# A minibinder against an Acidocella surface antigen domain

One tyrosine on a target strand stood at the center of this site, touched by the binder's strand and both of its helices. The target was a surface antigen domain-containing protein from Acidocella aminolytica, and the binder had 65 residues. All structures and outcomes here came from computation, not from experiment.

Target sequence: MSGIPTGVMTSGDWSAFQAAAQKLLGEMPSTLGQHQDWKGPSGASGTLTIERIYEKDDMPCRTLGSVFNTKTNPGTYQYKLNMCRDSKGEWKILS

Starting binder: QFTFEVEVPYSGSNWDPLFKAMDEFLASGSKIVKALQKGKISKKEAKKLKKKAEKDFKKLLKKLQ

That tyrosine was Y79. The binder's strand paired with target T76, Q78 and K80, the following loop ran along target I93 to S95, and the first helix covered target W14, F17 and F68.

## The strand and its flanks

The first mutant, S11F in the loop with M22F in the first helix, was a far poorer predicted binder. Position 11 lost its hydrogen bond to the target's S95 backbone, position 22 traded target F17 and F68 for L81, and the binder shifted. Either ring may have been too bulky.

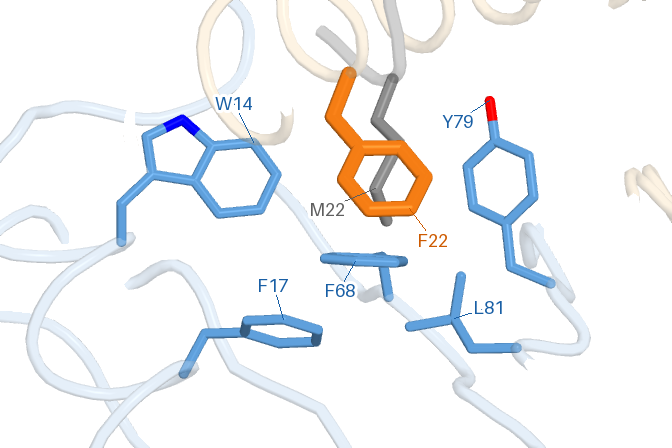
M22F among target W14, F17, F68, Y79 and L81, with the old side chain gray, the new one orange and the target blue. In every panel, a dashed line is a polar contact in that particular model; the description keeps to bonds found in a majority of the models.

With P9E in the loop and G29I in the first helix, predicted affinity fell sharply. The new side chains reached target S95 and Y77, respectively, but binder S11 lost its hydrogen bond, suggesting that the added contacts disturbed the existing fit.

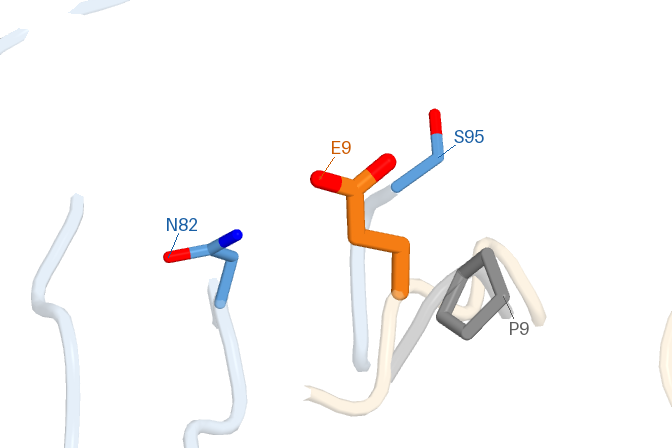
P9E beside target N82 and S95.

The loop swaps V8P and Y10F were strongly disfavored by the calculation, and no reliable complex emerged. Binder V8 had shared a backbone hydrogen bond with target K80. Proline lacks an amide hydrogen and may have broken that pairing, though Y10F could have contributed.

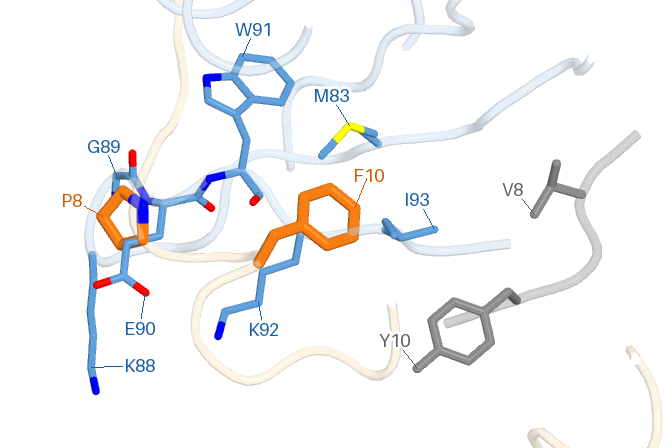
V8P and Y10F laid onto the earlier pose, near target M83, W91, K92 and I93.

E5A and V6I, both in the strand, left predicted affinity about level, and neither was kept. Alanine gave up the salt bridge to target K80, while isoleucine preserved the backbone pairing and the contact with target Y79. The salt bridge seemed dispensable, unless isoleucine compensated.

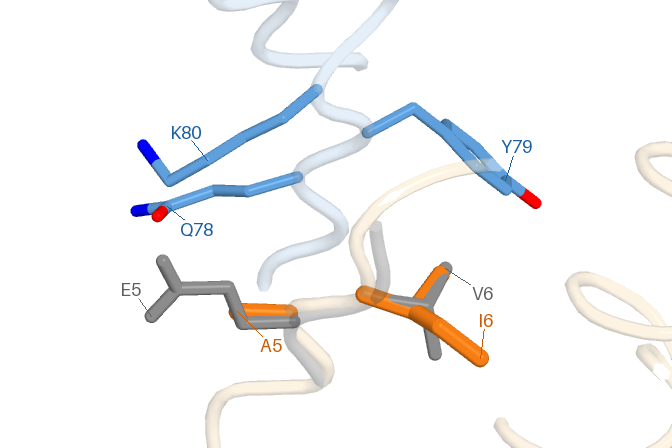
E5A and V6I against target Q78, Y79 and K80.

Next came E7W in the strand and G29L in the first helix, a much poorer predicted binder. Position 7 left target K80 for T63 and N82, and position 29 lost its backbone hydrogen bond to target Y77. The strand's pairing with target T76 also went, perhaps displaced by the added bulk.

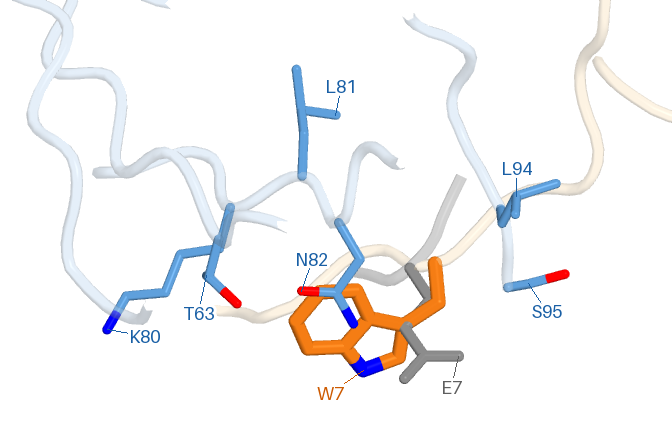
E7W near target T63, K80 and N82, with the old binder laid onto the new pose.

The calculation strongly disfavored the strand swaps F4A and E5D. Alanine lost the ring's contact with target Y77, and the shorter aspartate lost the salt bridge. Position 4 now paired with target Q78 and K80 instead of T76 and Q78, as though the strand had slipped by two residues.

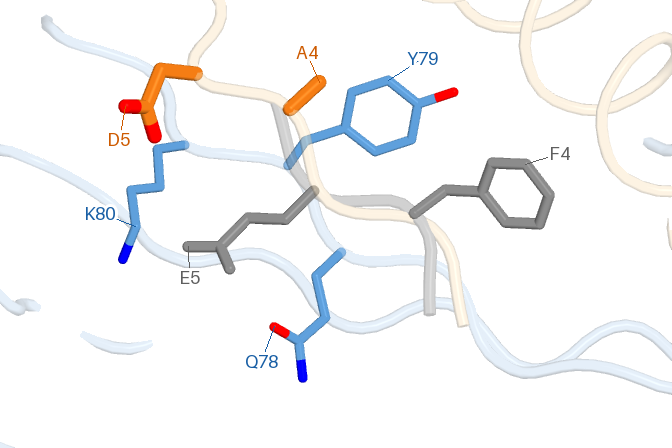
F4A and E5D near target Q78, Y79 and K80, with the old binder laid onto the new pose.

Predicted affinity dropped steeply for V8W with S11A, both in the loop. This mutant could not be placed with confidence, so its contacts offered no explanation. Valine had nestled against target Y79, K80 and L81, where tryptophan plausibly lacked room.

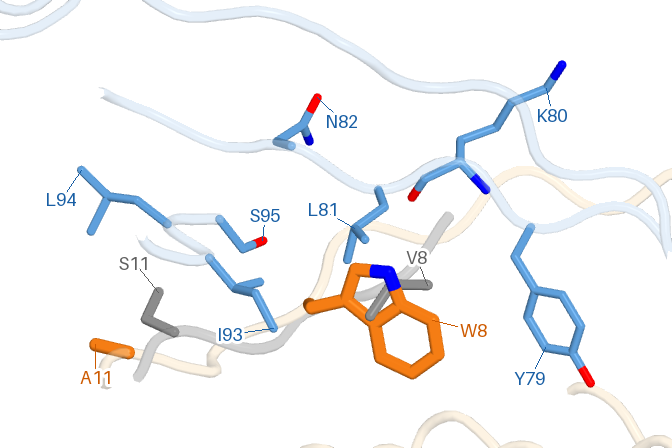
V8W and S11A laid onto the earlier pose, near target Y79 to N82 and I93 to S95.

## The loop and the helix face

S13D in the loop and L26M in the first helix gave a better predicted binder. Where serine had only grazed target K92, aspartate formed a salt bridge with it. Flexible methionine stayed against target V8, W14, F68 and Y77, exchanging M9 for Y79. Either swap could have helped, and both entered the best design so far.

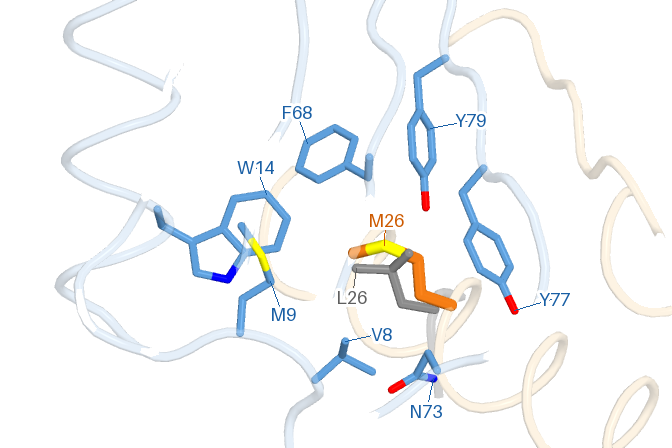
L26M among target V8, M9, W14, F68, Y77 and Y79.

On that new background, F2E near the N terminus and V8F in the loop were heavily disfavored by the calculation. Glutamate kept the backbone bond to target T76. Phenylalanine at position 8 lost both target Y79 and the backbone bond to K80, again suggesting limited room.

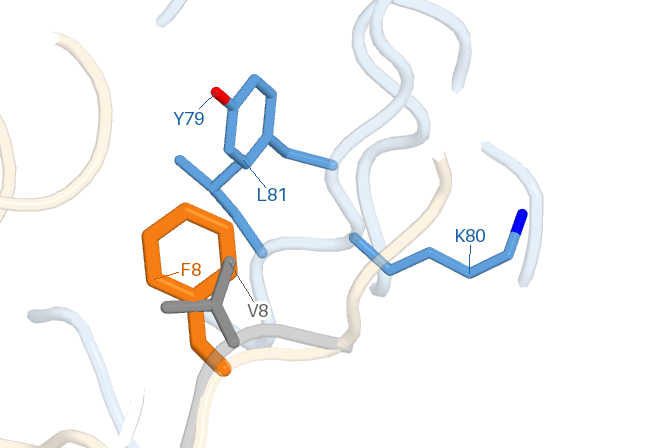
V8F beside target Y79, K80 and L81.

Predicted affinity fell with Y10E in the loop and K20I in the first helix. Position 10 moved from target I93 to L94, and binder S11 lost its bond to target S95. Position 20 made no lasting contact either way, so the loop change seemed the likelier cause.

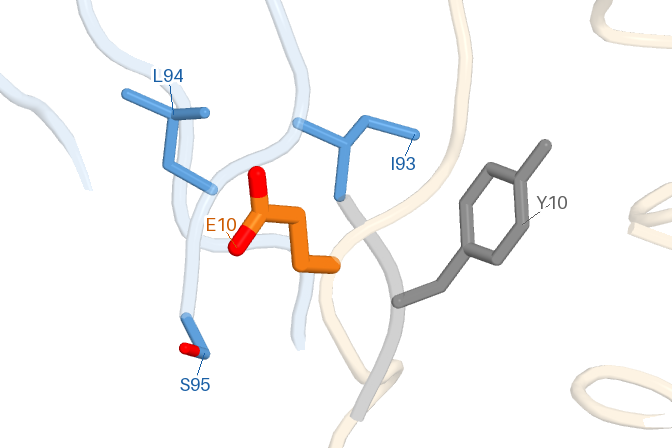
Y10E beside target I93, L94 and S95.

The mutant pairing S11A with the helix swap K34R was a far poorer predicted binder. Arginine added a hydrogen bond to the target's T72 backbone and still lay against P74. Alanine kept touching target L94 but had no hydroxyl for S95, a loss that may have outweighed the gain.

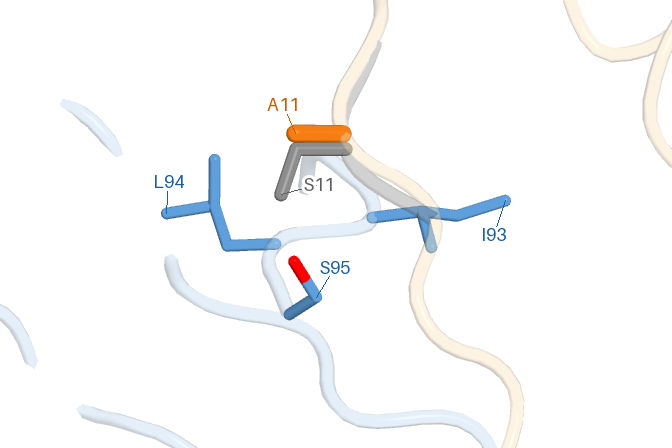
S11A beside target I93, L94 and S95.

Y10K in the loop and F19P in the first helix sent predicted affinity far down. Lysine left target I93 for L94 and S95, and binder S11 again lost its hydrogen bond. Proline retained target W14 but gave up F17 and Q18, and may also have bent the helix.

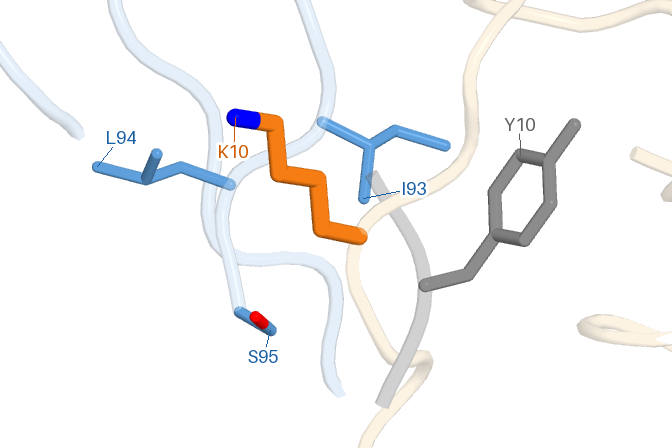
Y10K near target I93, L94 and S95.

The strand swap F4Q, together with S11I, was strongly disfavored by the calculation. Glutamine left target Y77 for Y79 and showed the same slipped pairing as alanine had, suggesting that the ring held the strand in register. Isoleucine at position 11 lost serine's hold on target L94 and S95.

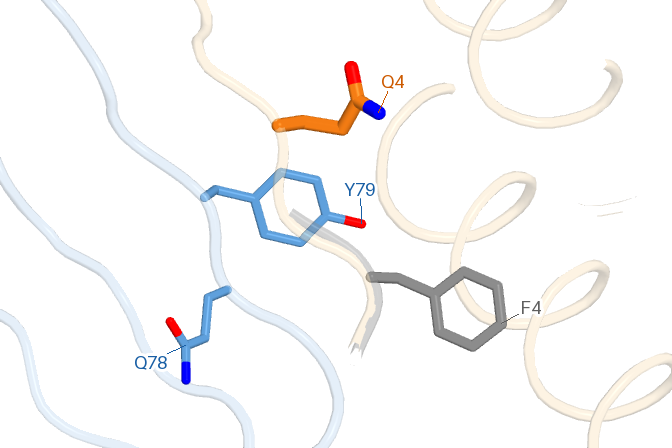
F4Q near target Q78 and Y79, with the old binder laid onto the new pose.

S11V and the helix swap M26F made a much poorer predicted binder. Valine, like isoleucine, found no stable contact. Phenylalanine stayed among the target's aromatics but lost target V8 and the backbone bond to N73, while the strand lost its salt bridge to target K80.

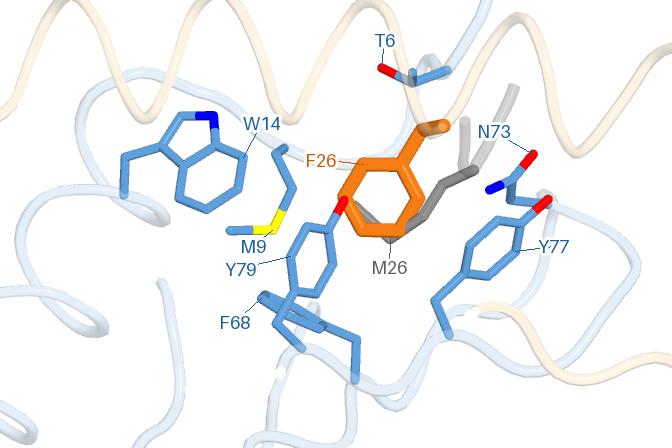
M26F among target W14, F68, N73, Y77 and Y79.

## The two ends of the interface

Predicted affinity rose with F2M near the N terminus and K34R in the first helix, and both joined the best design so far. Methionine preserved the backbone bond to target T76, and arginine's guanidinium group, a versatile hydrogen bond donor, again reached the target's T72 backbone. Neither swap was tested alone, but the result pointed to S11A as the liability in the earlier K34R mutant.

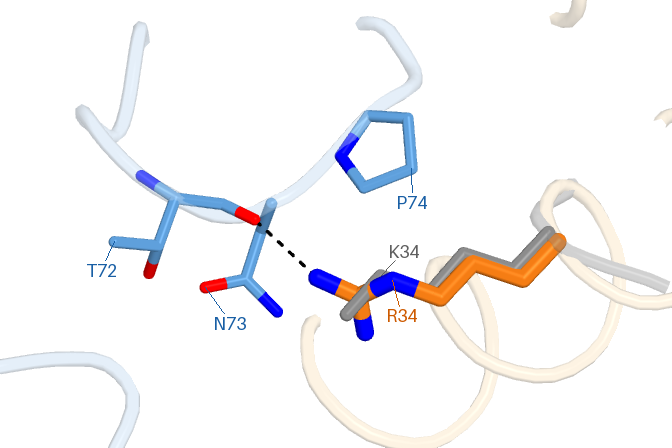
K34R beside target T72, N73 and P74.

The calculation strongly disfavored S11A combined with L61V in the second helix. Position 61 had no steady contact before or after, though it could have mattered to the fold. Alanine only brushed target I93 to S95, and binder Y10 lost its backbone bonds to target S95.

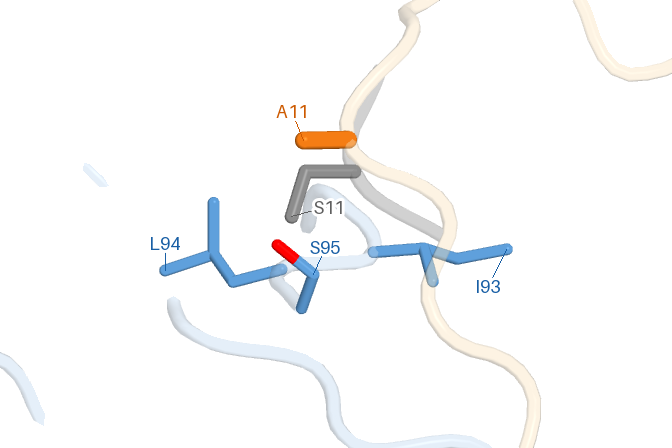
S11A in the L61V mutant, near target I93, L94 and S95.

With S11A and the first-helix swap E24K, predicted affinity fell steeply. Position 24 gave up a faint contact with target T6, and neighboring binder D23 lost its hydrogen bond there. The bond from position 11 to target S95 was missing again.

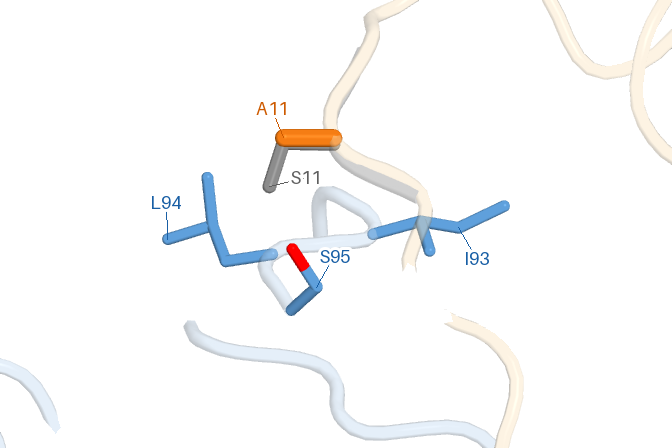
S11A in the E24K mutant, near target I93, L94 and S95.

Q1N at the N terminus, with S11A, was also a far poorer predicted binder. Asparagine lost only glancing contacts with target P74 to T76, whereas alanine lost the hydrogen bond to target S95. So mild a partner swap strengthened the inference that serine's hydroxyl mattered.

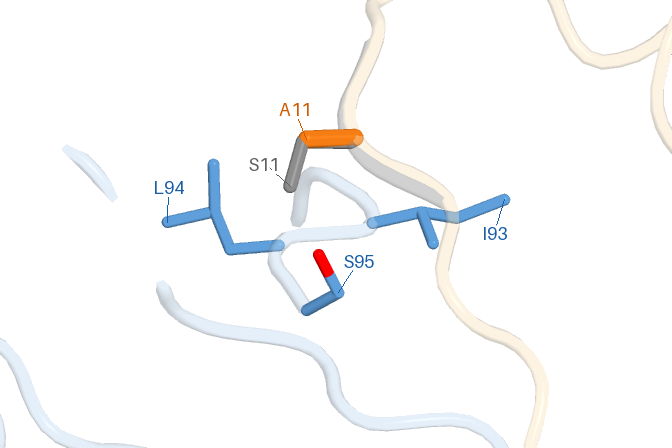
S11A in the Q1N mutant, near target I93, L94 and S95.

## The whole interface

The best design overall carried F2M, S13D, L26M and K34R. It was a better predicted binder than the start, with a confidently modelled interface.

Final binder: QMTFEVEVPYSGDNWDPLFKAMDEFMASGSKIVRALQKGKISKKEAKKLKKKAEKDFKKLLKKLQ

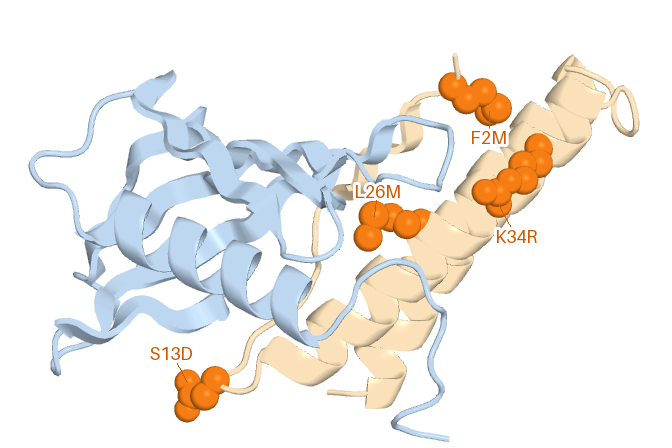
The final complex, with the target pale blue, the binder pale orange and the side chains changed from the start as orange spheres.

So what did this target want? The predictions favored a strand paired with target T76, Q78 and K80, with an aromatic ring at binder position 4 and a compact valine at 8. In the binder's loop, they favored tyrosine at 10 against target I93 and, most consistently, a small, hydrogen-bonding serine at 11. Binder W15, F19 and M22 covered the target's hydrophobic face, although W15 was never varied.

The favored swaps came in pairs: an acid at 13 for target K92 with a flexible methionine at 26, and arginine at 34 for the target's T72 backbone with methionine at 2. Alanine at 5 with isoleucine at 6 was tolerated. With the caution that no swap was tried alone, the predictions argued against replacing binder S11, removing the ring at 4, or introducing charge at 10, proline at 8 or 19, aromatic rings at 8, 22 or 26, or bulk at 29.